Student: A tryptophan on a strand stands out at this site on the target, a DUF2175 domain-containing protein from Thermoproteaceae.

Target sequence: MAEWKCMVCGGNVVDGQLFTFIKGGPIHWSCLVKAINDKFNGKVPSDVLAILTINRHIHEGIVLAKESEQVISDDSVKQVISSRRKLLEGEAAKLNVDMLKLIESKYGVNIP

Starting minibinder: MSKQKKIEKLLDKLYSYAEKKARQKAKNKKVSKKEIYKLMKEILKYVPPSFISEFLSYLIVLVQDIFEENGVKINLSKDELESTLGINLDQ

A model of the two together, with the target as the first chain:
Amino acid sequence: MAEWKCMVCGGNVVDGQLFTFIKGGPIHWSCLVKAINDKFNGKVPSDVLAILTINRHIHEGIVLAKESEQVISDDSVKQVISSRRKLLEGEAAKLNVDMLKLIESKYGVNIP
Amino acid sequence: MSKQKKIEKLLDKLYSYAEKKARQKAKNKKVSKKEIYKLMKEILKYVPPSFISEFLSYLIVLVQDIFEENGVKINLSKDELESTLGINLDQ
């Protein structure tokens, strides 16, 4: 089991969970959503919700790719999946940084 | 010091170093990618192996963003980190 603690709840971040990163380390996806929702008092702007939704799907793709790599025995197929996973990791990082910048610059709040 | 606390200190060091170098590059001074990659490698020593690939992607984007906020660009990649330091981060 991974030893890395979520920056919000202090609980373990483990393989198979949906999570992302903030500047200080990892955060469970549910903890990120809760932190955003709390900062907006339950009224999250539609542009923030749109980016959050897209980024969730990218992170879900990363989880599915990692799971598939564990069960596929053909090395050439594993490499195809792995190369796409690494591209998704880059896009997830870009979109997460963009989302947090939008929240800070446009709405004046820091997450968490 | 716990592993989490060590990561936090090294992240602060990386971000402060990147900010300093971005400002130097904005003044048309030389900036070394090698030292940025060395700091990232040092951080990754404390990251659980299964998360290294994802976290490195995040660190690269964050450092590139620090440079862009100072009006300059730096192009970083996992492949360049590995070739520059002579290492392989894949399992």

Tutor: Every structure and outcome we discuss is computed, with nothing measured.

Student: What happens with p.Glu54Gln and p.Leu62Glu in binder helix 3, plus p.Ser83Lys in helix 4?

Tutor: This mutant comes out ahead in the prediction and becomes the running best. Gln54 still nestles against target Phe19, Phe21, Ile62 and Glu89, and being neutral, it plausibly relieves repulsion from Glu89. Glu62 keeps target Val97 but leaves Lys23, while position 83 makes no lasting contact. No substitution can be credited alone.

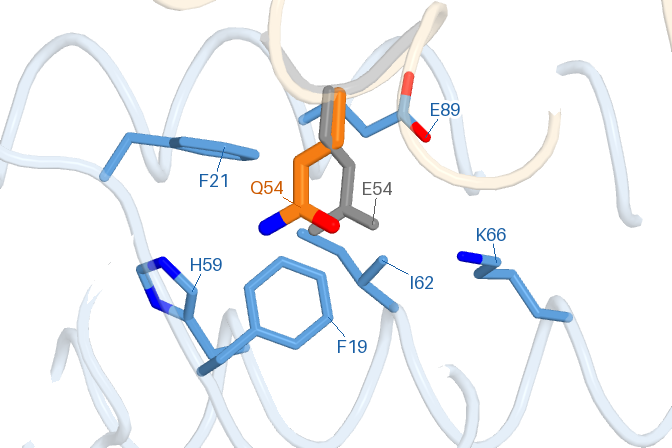
The p.Glu54Gln substitution, old side chain gray and new orange, with target Phe19, Phe21, Ile62 and Glu89 in blue. Throughout, dashed lines are the polar contacts of just the one model drawn; the text counts only contacts that most of the models share.

Student: And p.Ser50Lys, p.Val61Asp and p.Glu62Gln, all in helix 3?

Tutor: They come out behind. Lys50 adds contact with target Asp15, but Asp61 loses target Val97 and Gln62 only grazes it. A carboxylate may sit poorly against the target's nonpolar Ala93.

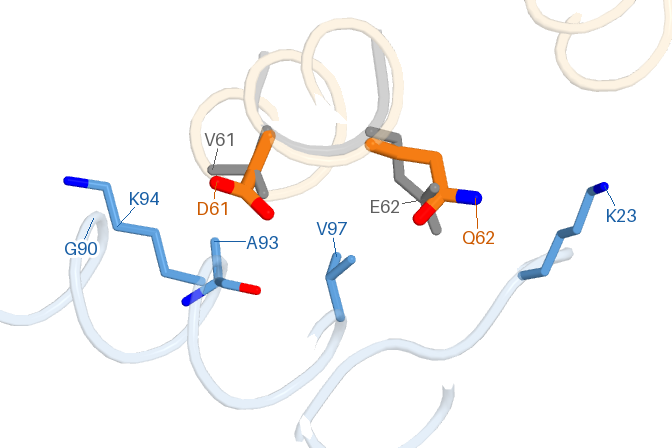
Substitutions p.Val61Asp and p.Glu62Gln with target Ala93, Lys94 and Val97.

Student: What about p.Pro48Asp in the loop before helix 3, with p.Ser57Arg and p.Glu62Arg?

Tutor: The prediction puts that mutant behind. Arg57 gains a salt bridge to target Glu89, but Asp48 gives up the proline's packing against target Trp4, and Arg62 brings positive charge near target Lys23. Those costs may outweigh the bridge.

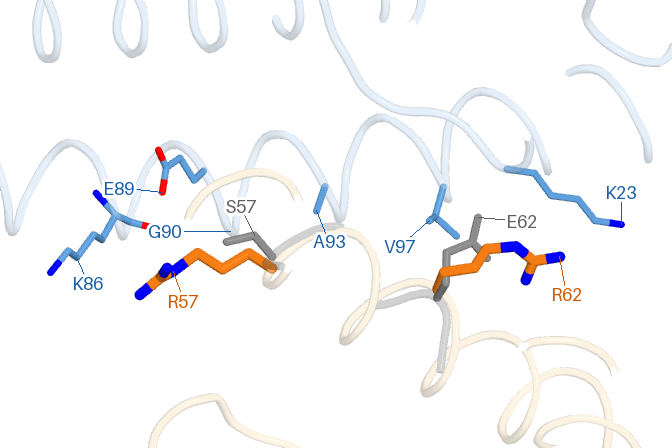
Substitutions p.Ser57Arg and p.Glu62Arg with target Lys23, Lys86 and Glu89.

Student: How do p.Gln54Tyr, p.Val63Ile and p.Asp90Ser fare?

Tutor: About level, so the running best stays. Tyr54 hydrogen-bonds to target Thr20 and His59 but leaves Phe19 and Ile62. Binder loop position 90 loses its salt bridge to target Lys86, and position 63 stays off the interface. Gains and losses may cancel.

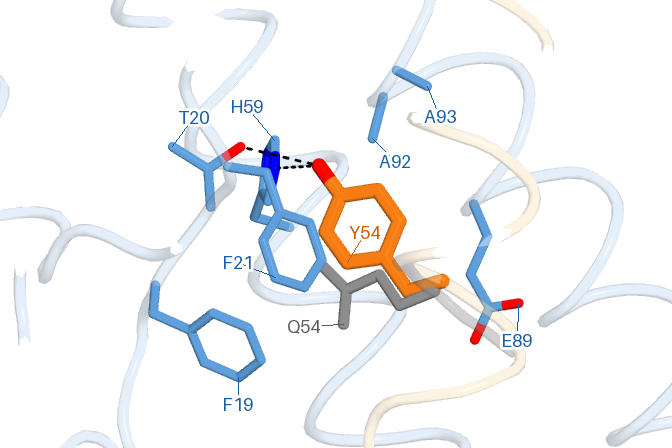
Substitution p.Gln54Tyr with target Thr20, Phe21, His59 and Glu89.

Student: And p.Phe51Ile, p.Phe55Tyr and p.Val61Leu, along helix 3?

Tutor: That mutant falls far behind. Ile51 touches target Phe19 and Phe21 but loses the ring's reach to Trp4, Val13, Val14 and Asp15. Tyr55 and Leu61 keep their predecessors' partners, so the lost aromatic coverage is a likely, though unisolated, cause.

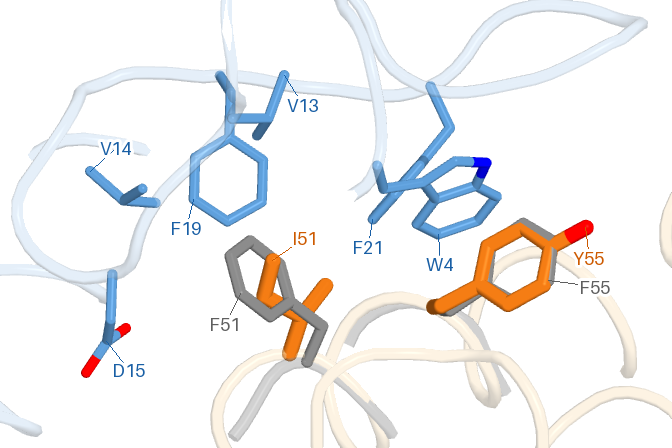
Substitutions p.Phe51Ile and p.Phe55Tyr with target Trp4, Phe19 and Phe21.

Student: What of p.Ile7Val in helix 1, with p.Ser50Gly?

Tutor: They roughly tie with the running best and are set aside. The shorter Val7 only brushes target Trp4. Gly50 preserves the hydrogen bond to target Lys66, which uses the binder's backbone and needs no side chain.

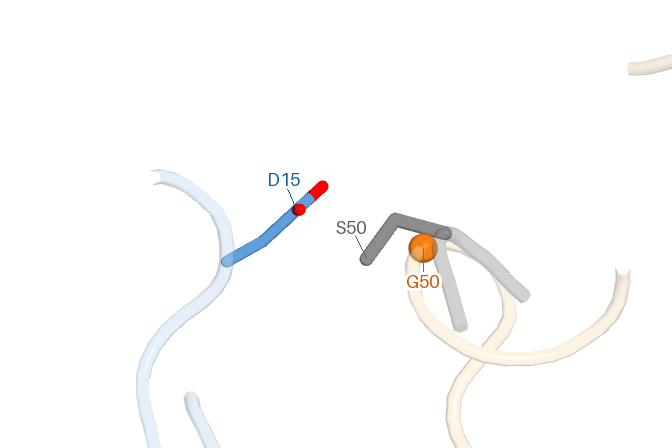
Substitution p.Ser50Gly with target Asp15.

Student: How about p.Val61Ala and p.Gln64Glu in helix 3?

Tutor: The pair comes out ahead, giving a new running best. Ala61 keeps target Ala93 and Lys94 while releasing Val97, and position 64, previously out of contact, now skims Lys94. Elsewhere, binder Gln4 trades target Lys5 for hydrogen bonds to Trp4 and the Gly24 backbone, and binder Asp12 forms a salt bridge with target Lys23. A small side chain may let the helices settle, though the added charge could also contribute.

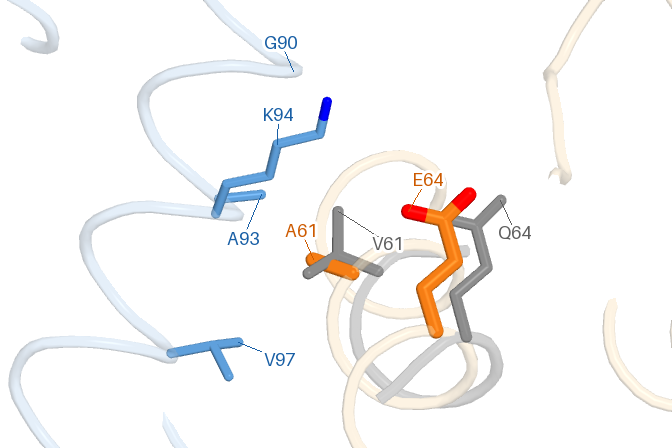
Substitutions p.Val61Ala and p.Gln64Glu with target Ala93, Lys94 and Val97.

Student: What do p.Phe55Met and p.Tyr58His do in that helix?

Tutor: They land behind. Met55 still meets target Trp4 and Phe21, while His58 moves the tyrosine's hydrogen bond from the backbone of target Lys23 to that of Ile22. Binder Gln4 loses its new bonds. Flexible methionine may match those aromatic neighbours less well than a ring.

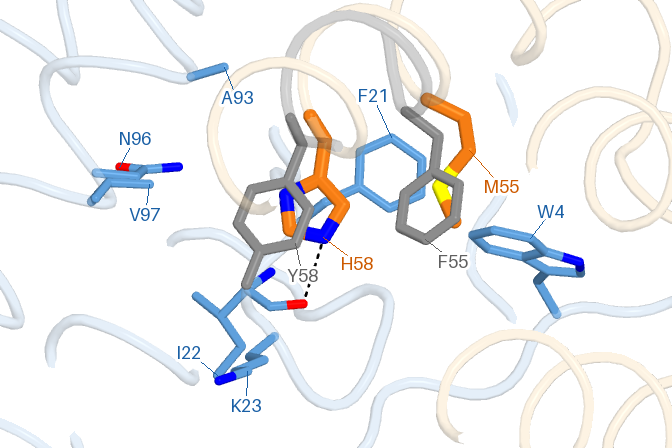
Substitutions p.Tyr58His and p.Phe55Met with target Trp4, Phe21, Ile22 and Lys23.

Student: And p.Lys41Phe in helix 2, with p.Ser50Ala?

Tutor: The prediction is essentially unchanged, and neither is kept. Position 41 stays clear of the target, and Ala50 rests against target Asp15 as serine does, suggesting the hydroxyl is dispensable.

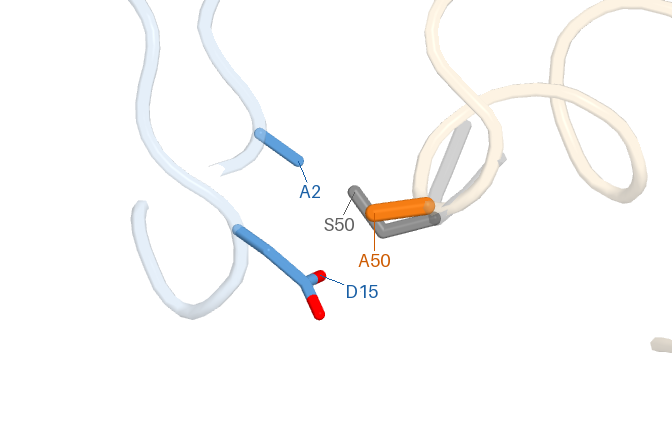
Substitution p.Ser50Ala with target Ala2 and Asp15.

Student: Suppose p.Ser50Ala comes with p.Leu89Val instead?

Tutor: Level again, so nothing carries forward. Ala50 keeps target Asp15, and neither side chain at binder loop position 89 engages the target. Neighbouring Asp90 gains a salt bridge to target Arg85 without evident benefit.

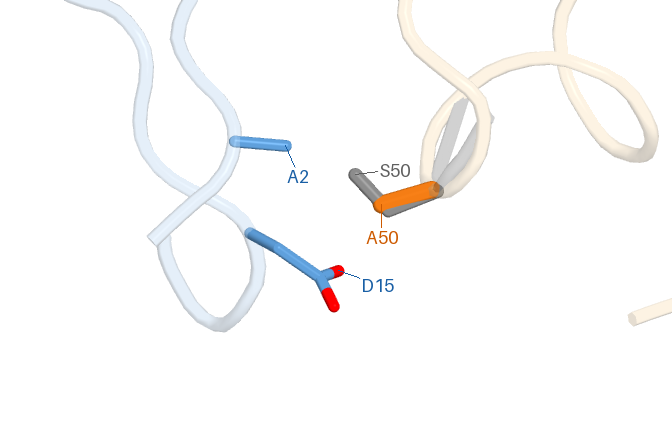
Target Ala2 and Asp15 beside p.Ser50Ala.

Student: What about p.Leu11Lys, p.Asn28Pro and p.Ser50Ala?

Tutor: This one comes out behind. In helix 1, Lys11 swaps packing against target Gly24 for a hydrogen bond to the Lys23 backbone, and binder Asp12 loses its salt bridge. Since Ala50 seems harmless elsewhere, suspicion falls on the new charge or on Pro28, which lies off the interface but could strain its loop.

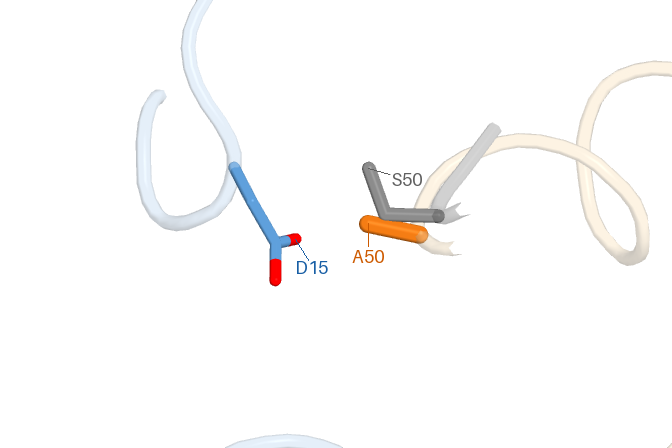
Substitution p.Ser50Ala with target Asp15.

Student: And p.Pro49Lys, p.Ser50Ala and p.Glu80Asp?

Tutor: They draw about even, leaving the running best in place. Binder positions 49 and 80, in helices 3 and 4, have no stable target partner before or after, and Ala50 retains target Asp15.

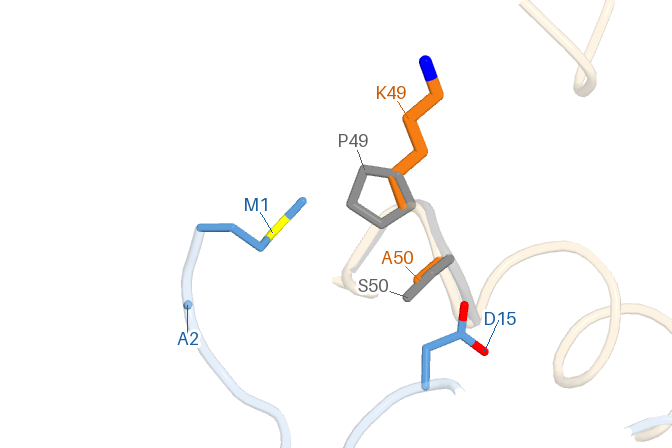
Substitutions p.Ser50Ala and p.Pro49Lys with target Met1, Ala2 and Asp15.

Student: How do p.Tyr17Phe, p.Ser50Ala and p.Glu69Lys compare?

Tutor: Neither ahead nor behind, and they are not adopted. Binder position 17 remains out of contact, and Ala50 behaves as before. Reversing the charge at position 69 in helix 3 breaks a salt bridge to target Lys101, so that bridge appears expendable.

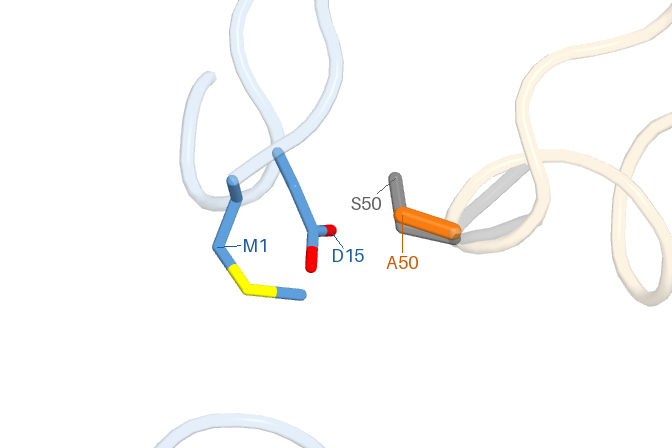
Substitution p.Ser50Ala with target Met1 and Asp15.

Student: What happens with p.Phe51His, p.Phe55Lys and p.Tyr58His?

Tutor: The mutant comes out behind. His51 hydrogen-bonds to target Asp15 and His58 to the backbone of target Phe21, but positions 51 and 55 both let go of target Trp4. Polar bonds seem a poor exchange for covering that hydrophobic patch.

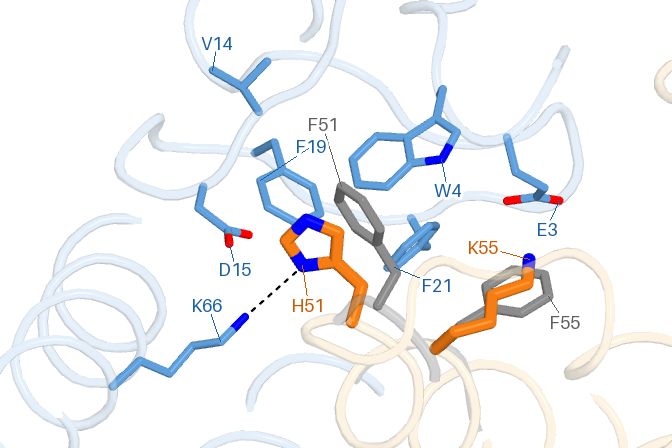
Substitutions p.Phe51His and p.Phe55Lys with target Trp4, Asp15, Phe19 and Phe21.

Student: And p.Glu8Pro, p.Ala61Val and p.Glu62Asp?

Tutor: Far behind in the prediction. Pro8 loses faint contacts with target Met7 and Gly24, and may distort helix 1, where binder Gln4 and Asp12 lose polar bonds. Val61 regains target Val97, which the shorter Asp62 scarcely reaches. Their separate effects are unknown.

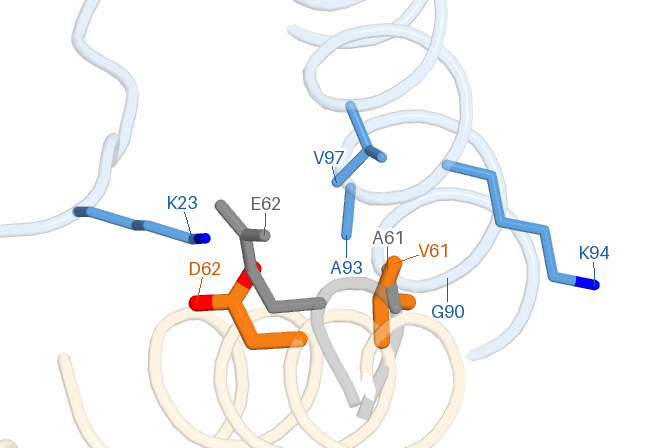
Substitutions p.Ala61Val and p.Glu62Asp with target Ala93, Lys94 and Val97.

Student: What of p.Val47Ile, p.Ala61Leu and p.Asp65His?

Tutor: Together they fall behind. Loop residue Ile47 keeps target Trp4 and Leu61 reaches target Val97, but His65 forfeits the salt bridge to target Lys101. Binder Tyr58 also loses its hydrogen bond, perhaps because the bulkier leucine shifts helix 3.

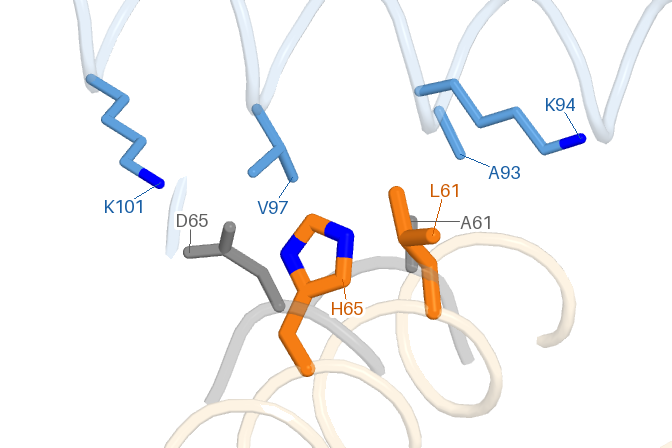
Substitutions p.Ala61Leu and p.Asp65His with target Ala93, Val97 and Lys101.

Student: How about p.Phe55Trp and p.Ser57Thr?

Tutor: The prediction places them far behind. Trp55 retains target Trp4 and Phe21, and Thr57 retains target Glu89, so their own contacts don't explain it. Binder Gln4 and Ile7 lose contacts with target Trp4, hinting that the larger ring may crowd that corner.

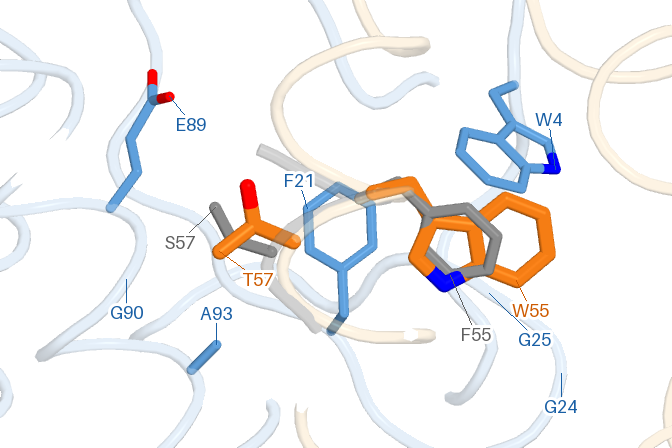
Substitutions p.Phe55Trp and p.Ser57Thr with target Trp4, Phe21 and Glu89.

Student: Which design is best overall?

Tutor: The one carrying p.Glu54Gln, p.Val61Ala, p.Leu62Glu, p.Gln64Glu and p.Ser83Lys. It comes out ahead of the start, with a confidently predicted interface.

Final sequence: MSKQKKIEKLLDKLYSYAEKKARQKAKNKKVSKKEIYKLMKEILKYVPPSFISQFLSYLIAEVEDIFEENGVKINLSKDELEKTLGINLDQ

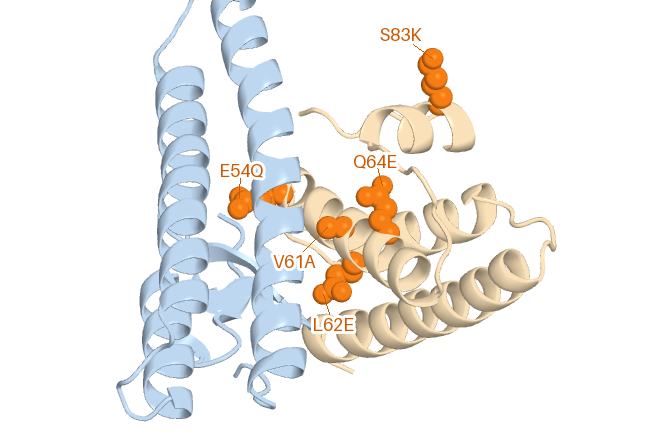
The final complex, target pale blue and binder pale orange, with side chains that differ from the start as orange spheres.

Student: So what does this target want from a binder?

Tutor: The predictions favor an aromatic core on helix 3: Phe51 and Phe55 over target Trp4 and Phe21, with Tyr58 bonding to the backbone of target Lys23. Around it they favor neutral Gln54 beside target Glu89, small Ala61 against target Ala93, Glu62 reaching target Val97, and Asp65 paired with target Lys101. Binder Gln4 and Pro48 help surround the target's tryptophan, while position 50 tolerates serine, alanine or glycine.

Because the substitutions come in groups, these preferences are inferences. The predictions argue against replacing or enlarging the core rings, adding bulk or negative charge at binder position 61, placing positive charge near target Lys23, and putting proline within helix 1.